Researcher: The target is a bacterial HMA domain-containing protein, or possibly one domain of it, and the binder is an antibody Fv.

Target: MKKMLYSIAYFVSVLVVMSCGKEVKTEKAIVKIPTSICGECANTIKTAVMKLDGIKNVDVNTDTKLAMIEFIPASVKVSEIEDAIVMSGYGANDKAANKEAFEKLPDCCRKEEK

Starting antibody: VH: QVQLVQSGAEVKKPGASVKVSCKASGYTFTDDRIHWVRQAPGQGLEYMGWISPRSGGTNYAQKFQGRVTMTRDTSISTVYMEVRRLRSDDTAVYYCATLSAETGVWGQGTLVTVSS VL: DIVMTQSPSSLSASVGDRVTITCRASQNVNDFLHWYQHEPGKAPKLLIYAASLLQGGVTSRFSGSGSGTDFTLTISTLQPEDFATYYCLQTKSLPYTFGGGTKVDIK

The two are predicted to dock like this:
């Protein structure tokens, strides 16, 4: 219990907005997705995150390179949301993209620089 | 550091065209769209549209469709915004900008004055 | 188009005052609402992105709150360099739209 609270306090980058619903509590997270360059990136990310249980809404903007995810914190954690994005081939906050998934992305979505 | 540097002020007559340049530095030019915003004297900020330096693709706000053309030259990390058939109400400061938190900077602005 | 209604359009305040500026969106913009400071003759400067996240290099006197349609920018202790015009910007849907601005003048 206390260790979980300290972990939450150390990861200040998550914006939490509590819904004042009767029984269902939702939160919002803003996730940086710096490699989301084009509109097809947005669709891939949205599809991957929507597969998780407890996701209410996913909205991705590739101009600001941000995703807003509305979720039920009793059902899913921000780290699981980040992992879903990573496994679809994109970086999420401080997590790097899964290399294999990145290589399967369309050319417009591959931020590959040498 | 990320910078957008624009061309200098211009004075034009009605019916003419103007082409404003915006040179990017301090980040990978093809990673972010460049957005254009203008501000007429005494007015608020007005969104005009964007260009993708990667593809050259554009999106124009409906008010500007047909009169505005955006282009880019990736070899010099520069985008251009051209307004044709200028009217006196096109007098404004024109800004180029990136909108991500990592690059989120605006050019210094280019005053375009349209007067007879 | 999403209409951003910003209020007040102008205000007068003294150094040290707490200032509150609001934006209301005509439709839900989620958290895709950003705040800019604009001094005449200079480029607009990003202060707050995604409703409440402080841009790097911006003083913590600035804070943002809200979600959906109602948003607030707060300046906790107004300083001489804070006298400017402030704009909200929504990036939920193209065309992106600004609020009408709030001019903060010295009292």
């Amino acid at each position: 219990m206390k260790k979980m609270l300290y972990s939450i306090a150390y990861f200040v980058s998550v914006l939490v907005v509590m819904s004042c619903g009767k029984e269902v509590k939702t939160e919002k997270a803003i996730v940086k997705i710096p490699t989301s360059i084009c509109g097809e990136c947005a669709n891939t990310i949205k599809t991957a995150v929507m597969k998780l249980d407890g996701i209410k809404n996913v909205d991705v903007n590739t101009d600001t390179k941000l995703a807003m995810i509305e979720f039920i914190p009793a059902s899913v954690k921000v780290s699981e949301i980040e992992d879903a994005i990573v496994m679809s081939g994109y970086g999420a906050n401080d997590k790097a993209a899964n290399k294999e998934a990145f290589e399967k992305l369309p050319d417009c979505c591959r931020k590959e620089e040498k | 550091q990320v910078q957008l540097v624009q061309s200098g002020a211009e004075v034009k007559k009605p019916g003419a065209s103007v082409k404003v340049s915006c040179k990017a530095s301090g980040y990978t030019f093809t990673d972010d769209r460049i957005h254009w915003v203008r501000q007429a004297p005494g007015q608020g900020l007005e969104y005009m549209g964007w260009i993708s330096p990667r593809s050259g693709g554009t999106n124009y706000a409906q008010k500007f469709q047909g009169r505005v053309t955006m282009t880019r030259d990736t070899s010099i990390s520069t985008v251009y915004m051209e307004v044709r058939r200028l009217r006196s109400d096109d007098t404004a400061v024109y800004y180029c900008a990136t909108l991500s938190a990592e690059t989120g900077v605006w050019g210094q602005g280019t005053l375009v004055t349209v007067s007879s | 188009d999403i209409v951003m209604t910003q209020s007040p359009s102008s205000l007068s305040a003294s150094v040290g005052d707490r200032v509150t500026i609001t934006c209301r969106a005509s439709q839900n913009v989620n958290d895709f609402l950003h705040w800019y400071q604009h001094e005449p003759g200079k480029a607009p400067k990003l202060l707050i992105y995604a409703a409440s996240l402080l841009q790097g290099g911006v003083t913590s006197r600035f804070s943002g709150s809200g979600s959906g349609t109602d948003f607030t920018l707060t300046i906790s202790t107004l300083q001489p360099e804070d006298f400017a015009t402030y704009y909200c910007l929504q990036t939920k849907s193209l065309p992106y739209t600004f609020g009408g601005g709030t001019k903060v003048d010295i009292k």

Where do they meet?

Modeller: The site centres on target strands carrying I30, D59, N61, K65, L66 and M68, and a loop carrying D63 and T64. I mark antibody residues as heavy or light, numbered sequentially along each chain. All structures and binding outcomes here are computational estimates, not measurements.

Researcher: What does heavy A101P, in CDR-H3, do in the first trial?

Modeller: Predicted affinity is essentially unchanged, so the starting design remains the parent sequence, the running best against which each trial is judged. Alanine only grazes target T64, and proline grazes T64 and L66, adding no substantial contact.

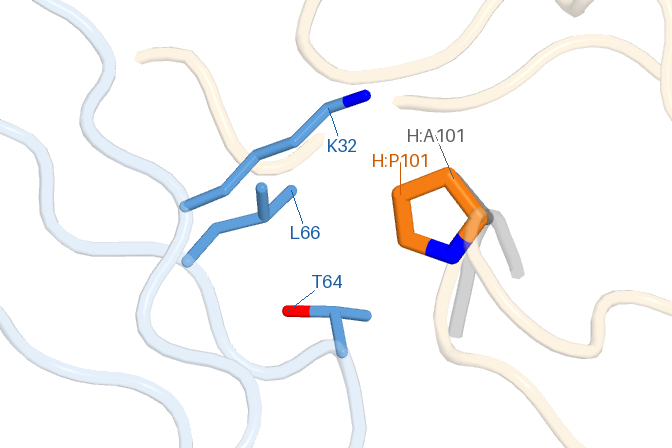
Heavy A101P, with the old side chain gray, the new one orange, and target K32, T64 and L66 blue. Here and below, any dashes link polar atoms that lie close in one sampled model; the description keeps to bonds found in a majority of the models.

Researcher: And light N30Y in CDR-L1 with light Y96F in CDR-L3?

Modeller: Predicted affinity decreases sharply, and neither is kept. In the parent sequence, light N30 hydrogen-bonds to target D59, and light Y96 to target N61 and D63. Phenylalanine lacks the hydroxyl for those last bonds, a plausible cost, but the variant has no reliable pose and either edit could be responsible.

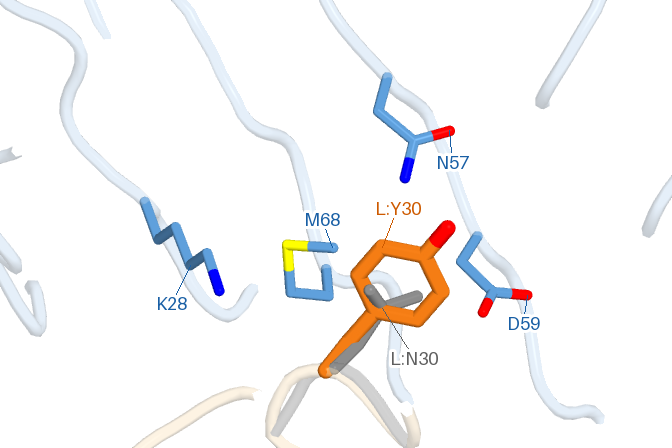
Light N30Y, overlaid on the earlier pose, with target K28, D59 and M68.

Researcher: What about heavy R33L and S100F with light Y49F and A50P?

Modeller: The decrease in predicted affinity is large, so the parent sequence stays. The edits remove the groups behind heavy R33's salt bridge to target D63 and light Y49's hydrogen bond to target K32. Phenylalanine at heavy 100 may also crowd target T64 and K65, though the variant cannot be placed with confidence.

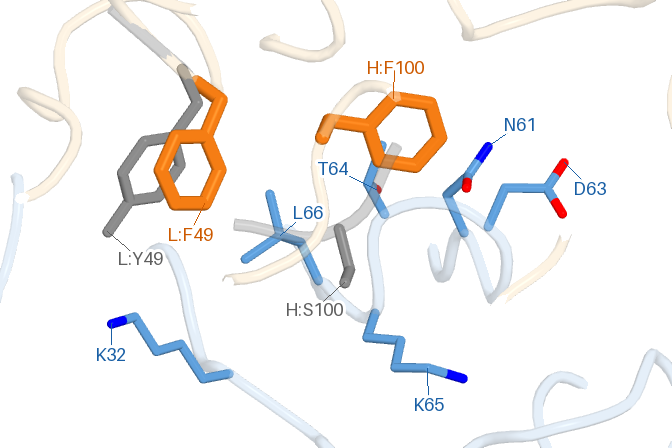
Heavy S100F and light Y49F, overlaid on the earlier pose, with target K32 and D63 through L66.

Researcher: How does light F32L, in CDR-L1, fare alone?

Modeller: It decreases predicted affinity steeply and is dropped. The phenylalanine ring lies across target D59, V60, N61 and L66, whereas leucine hardly reaches D59. Being hydrophobic seems insufficient here: this strand surface appears to need a broad, flat side chain.

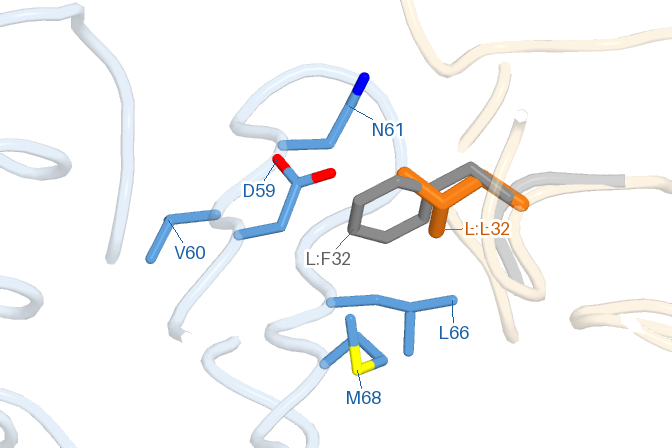
Light F32L with target D59, V60, N61 and L66.

Researcher: Suppose heavy D32S comes with light Y49R, T91S and Y96P.

Modeller: Predicted affinity decreases greatly, and all are discarded. In the parent sequence, heavy D32 forms a salt bridge with target K65, light T91 rests against target T64, and both light tyrosines make hydrogen bonds. The replacements could weaken any of these, but without a trustworthy pose the cause stays open.

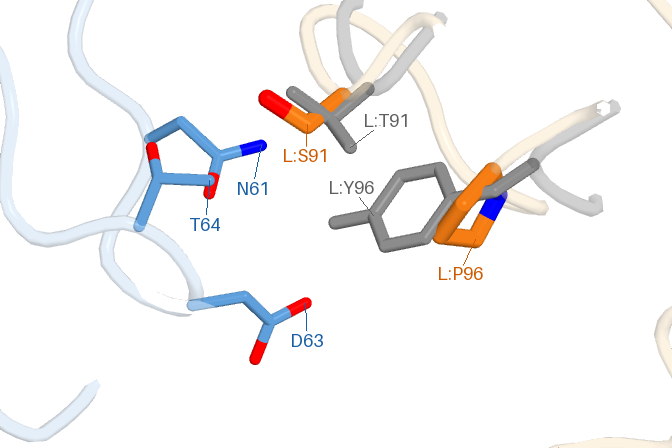
Light T91S and Y96P, overlaid on the earlier pose, with target N61, D63 and T64.

Researcher: What follows from heavy A101L with light S52Y, K92L and Y96S?

Modeller: Another large decrease in predicted affinity leaves the parent sequence in place. Heavy A101 and light S52 have little contact to lose. Leucine, however, cannot reproduce light K92's salt bridge to target D59, and serine at light 96 is probably too short to reach target N61 and D63. That is inference, since the new pose is uncertain.

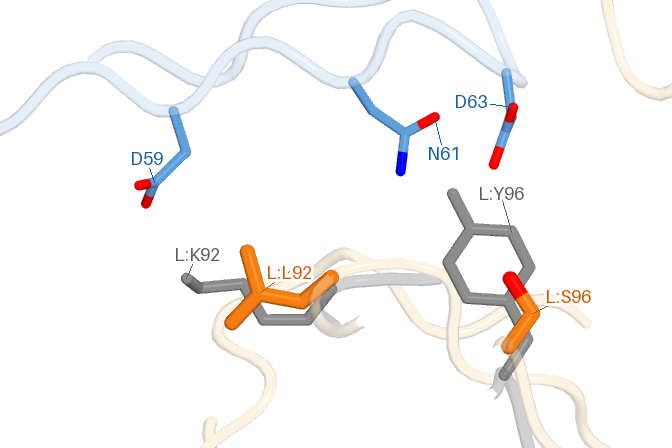
Light Y96S and K92L with target D59, N61 and D63.

Researcher: And heavy L99T, in CDR-H3?

Modeller: Predicted affinity decreases sharply, so leucine stays. It only brushes target D63 and T64, while threonine gains a hydrogen bond to the D63 backbone. The contacts don't explain the loss; perhaps leucine supports the shape of its own loop.

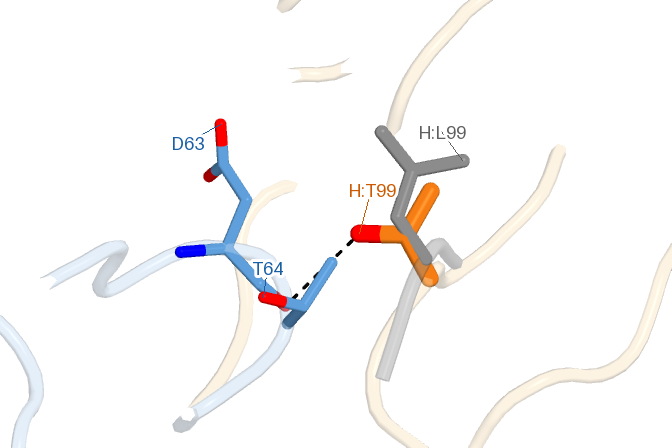
Heavy L99T with target D63 and T64.

Researcher: What does light F32Y do?

Modeller: It decreases predicted affinity, though less severely than leucine, and is not kept. Tyrosine hydrogen-bonds to target D59 and meets M68, but loses packing on V60 and L66. The hydrogen bonds from light N30 to target D59 and from light Y96 to target N61 also disappear, so accommodating the hydroxyl may cost more than its bond returns.

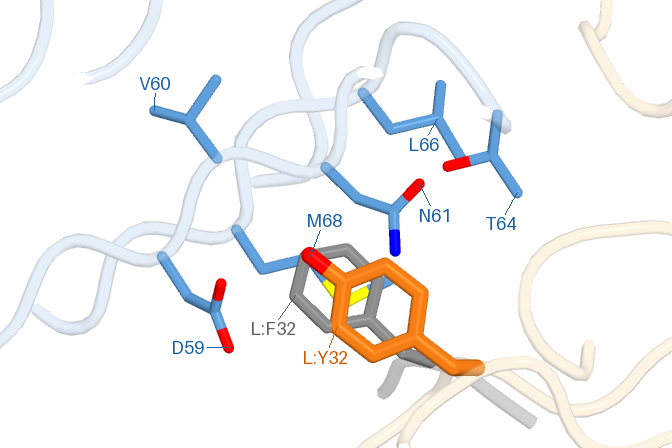
Light F32Y with target D59, N61, L66 and M68.

Researcher: How about heavy S55D in CDR-H2 with light D31Q in CDR-L1?

Modeller: Predicted affinity increases, and both edits enter the parent sequence. Heavy 55 has no stable target contact before or after. Light 31 gives up its salt bridge to target K28 while still lying against I30 and M68. A neutral amide may suit those hydrophobic neighbours better, but the contacts show no clear gain, and neither edit is isolated.

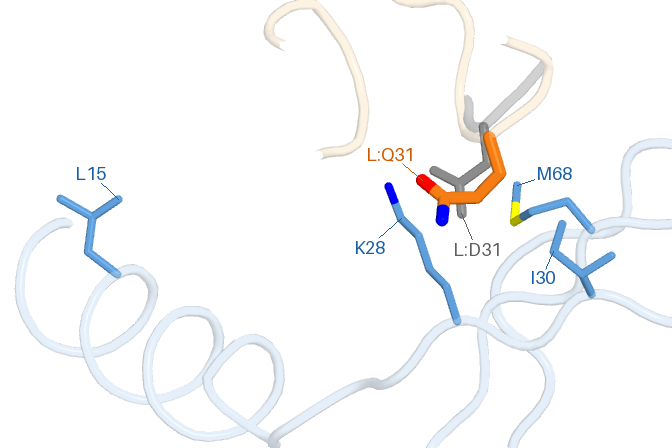
Light D31Q with target K28, I30 and M68.

Researcher: What happens with heavy S100A, in CDR-H3?

Modeller: This edit increases predicted affinity and is carried forward. Alanine keeps the backbone hydrogen bond to target D63 but loses serine's packing against T64 and K65. Next door, heavy A101 gains a backbone hydrogen bond with target T64 and contact with L66. The smaller side chain probably lets the two loops settle together.

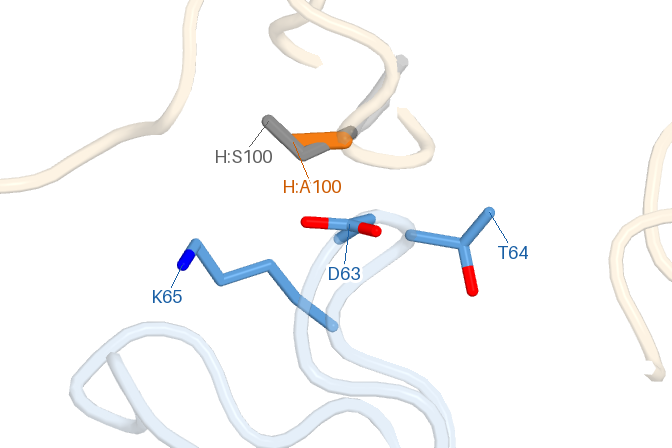
Heavy S100A with target D63, T64 and K65.

Researcher: And heavy D32F, in CDR-H1?

Modeller: Predicted affinity decreases greatly, and the edit is rejected. The salt bridge to target K65 becomes simple packing. Although heavy A100 now touches target T64, heavy A101 loses its new backbone bond and its contact with target L66. The lysine seems to prefer a compact polar partner, and the ring may disturb CDR-H3.

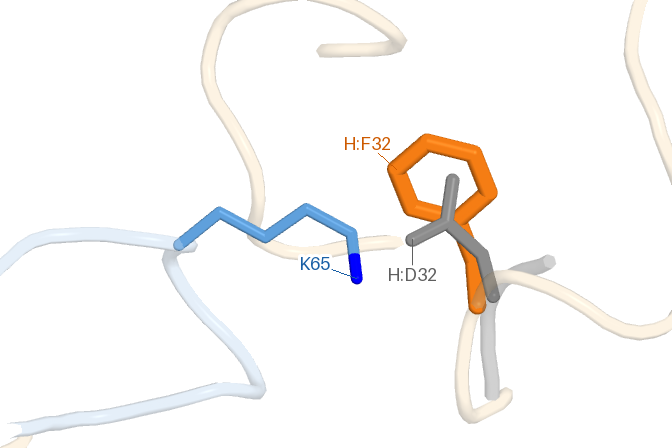
Heavy D32F with target K65.

Researcher: What comes of heavy A101V with light F32W?

Modeller: Predicted affinity holds about level, so the parent sequence is retained. Valine makes the same contacts as alanine. Tryptophan hydrogen-bonds to target D59 and reaches I30 and A67, but leaves N61. Elsewhere, heavy E102 meets target K32, while light K92 loses packing against target D59. Gains and losses may cancel.

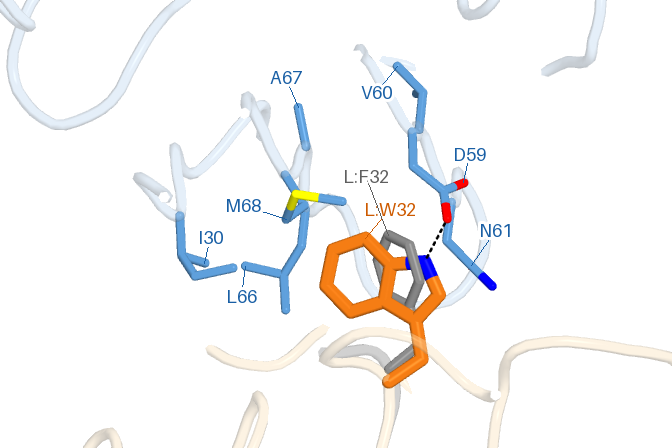
Light F32W with target I30, D59, N61, L66, A67 and M68.

Researcher: Consider heavy A100L and E102Q with light F32L and K92R.

Modeller: Together they decrease predicted affinity steeply, and none is adopted. The pose shifts: light L32 merely skims target I30 and L66, light 92 loses its salt bridge to target D59, and heavy Q102 has no lasting contact. Heavy L100 touches target T64 but loses the backbone bond to D63, and heavy R33's salt bridge goes too. Light F32L is damaging alone, so it probably contributes.

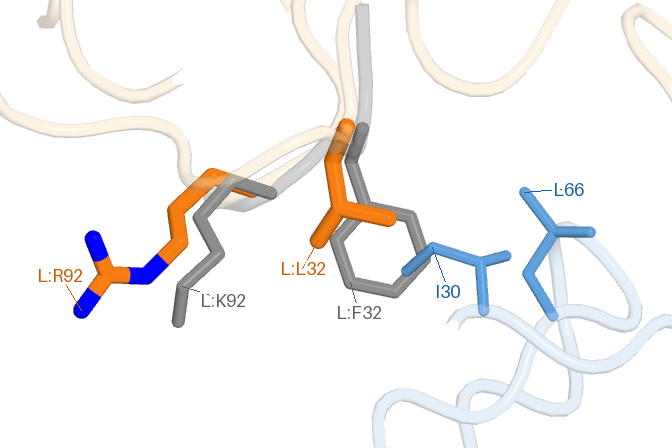
Light F32L and K92R, with the old binder overlaid on the new pose, beside target I30 and L66.

Researcher: What about heavy D32N and A101V with light F32W and A50M?

Modeller: Predicted affinity increases, and this becomes the parent sequence. Heavy N32 replaces the salt bridge to target K65 with a hydrogen bond, and heavy V101 preserves alanine's contacts. Light W32 keeps the ring's packing and adds a hydrogen bond to target D59, while light N30 switches its bond from D59 to target K28.

In CDR-L2, light M50 extends beyond alanine's contact with target I30 to L66 and M68, a hydrophobic patch well suited to a flexible, nonpolar chain. Since the valine and tryptophan pair makes little difference by itself, methionine, asparagine or their combination with that pair likely supplies the gain.

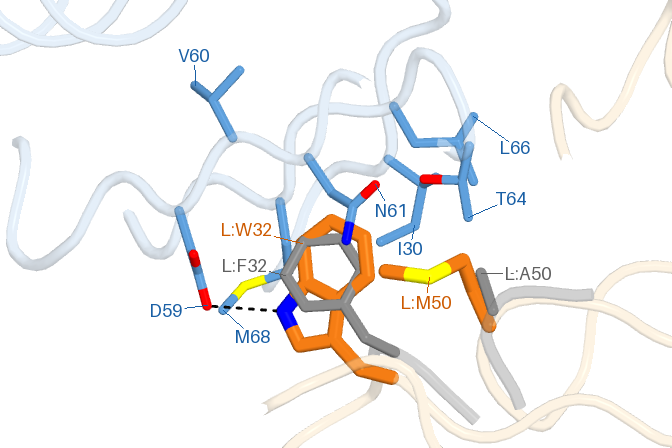
Light F32W and A50M with target I30, D59, N61, L66 and M68.

Researcher: How do heavy L99H and light W32N fare?

Modeller: There is a large decrease in predicted affinity, and both are dropped. Histidine gains contact with target D63, while heavy A100 loses contact with target K65. Asparagine keeps the hydrogen bond to target D59 but none of tryptophan's packing. That again suggests the ring matters, although heavy 99 is also sensitive to change.

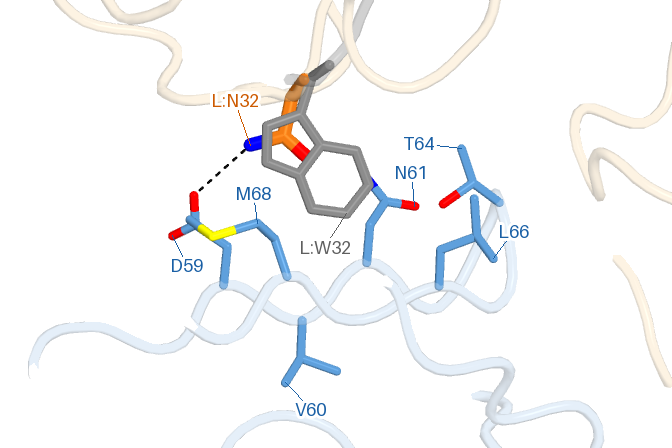
Light W32N with target D59, N61, L66 and M68.

Researcher: And heavy Y27V with heavy R33Y, both in CDR-H1?

Modeller: Predicted affinity barely moves, and the parent sequence stands. Heavy 27 has no persistent target contact either way. Heavy 33 trades its salt bridge to target D63 for glancing contacts with I37, C38, G39 and D63, while heavy R54 gains a hydrogen bond to the target R110 backbone. That salt bridge appears replaceable, perhaps through compensation.

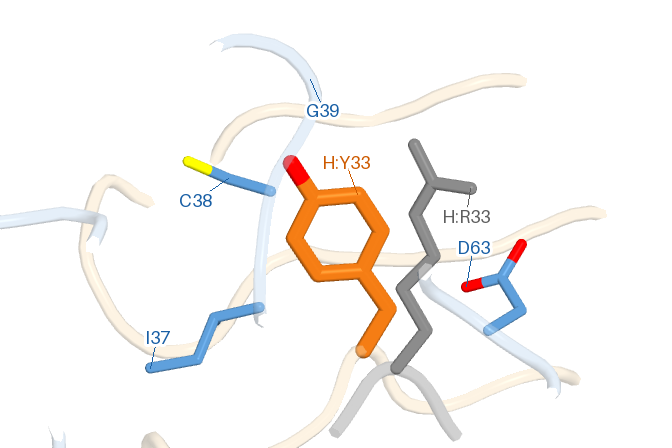
Heavy R33Y with target I37, C38, G39 and D63.

Researcher: Which design is best overall?

Modeller: The one carrying heavy D32N, S55D, S100A and A101V with light D31Q, F32W and A50M. Its predicted affinity increases greatly over the start, and its interface is modelled with confidence.

Final antibody: VH: QVQLVQSGAEVKKPGASVKVSCKASGYTFTDNRIHWVRQAPGQGLEYMGWISPRDGGTNYAQKFQGRVTMTRDTSISTVYMEVRRLRSDDTAVYYCATLAVETGVWGQGTLVTVSS VL: DIVMTQSPSSLSASVGDRVTITCRASQNVNQWLHWYQHEPGKAPKLLIYMASLLQGGVTSRFSGSGSGTDFTLTISTLQPEDFATYYCLQTKSLPYTFGGGTKVDIK

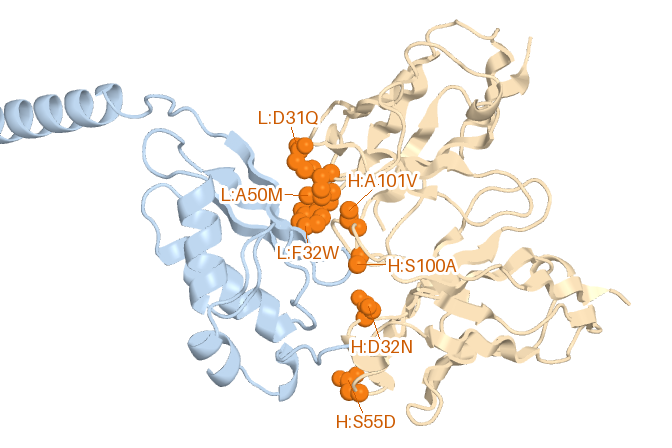
The whole final complex, with the target pale blue, the binder pale orange and side chains that differ from the start as orange spheres.

Researcher: So what does this target want from a binder?

Modeller: The predictions favor broad coverage of its strands: phenylalanine or tryptophan at light 32, over target D59, N61, L66 and M68. The best design adds nonpolar methionine at light 50 and neutral glutamine at light 31 against target I30 and M68, though neither is tested alone.

At target D63 and T64, they favor backbone pairing with CDR-H3, using alanine at heavy 100 and alanine or valine at heavy 101, with heavy L99 retained. Target K65 suits a compact polar partner, aspartate or asparagine, at heavy 32. Light Y96, bonding to target N61 and D63, and light K92, pairing with target D59, look worth keeping, though that evidence comes from combined edits.

They disfavor leucine or tyrosine at light 32, phenylalanine at heavy 32, threonine at heavy 99 and, less certainly, bulk at heavy 100. An added hydrogen bond does not guarantee higher predicted affinity, especially when existing packing is lost.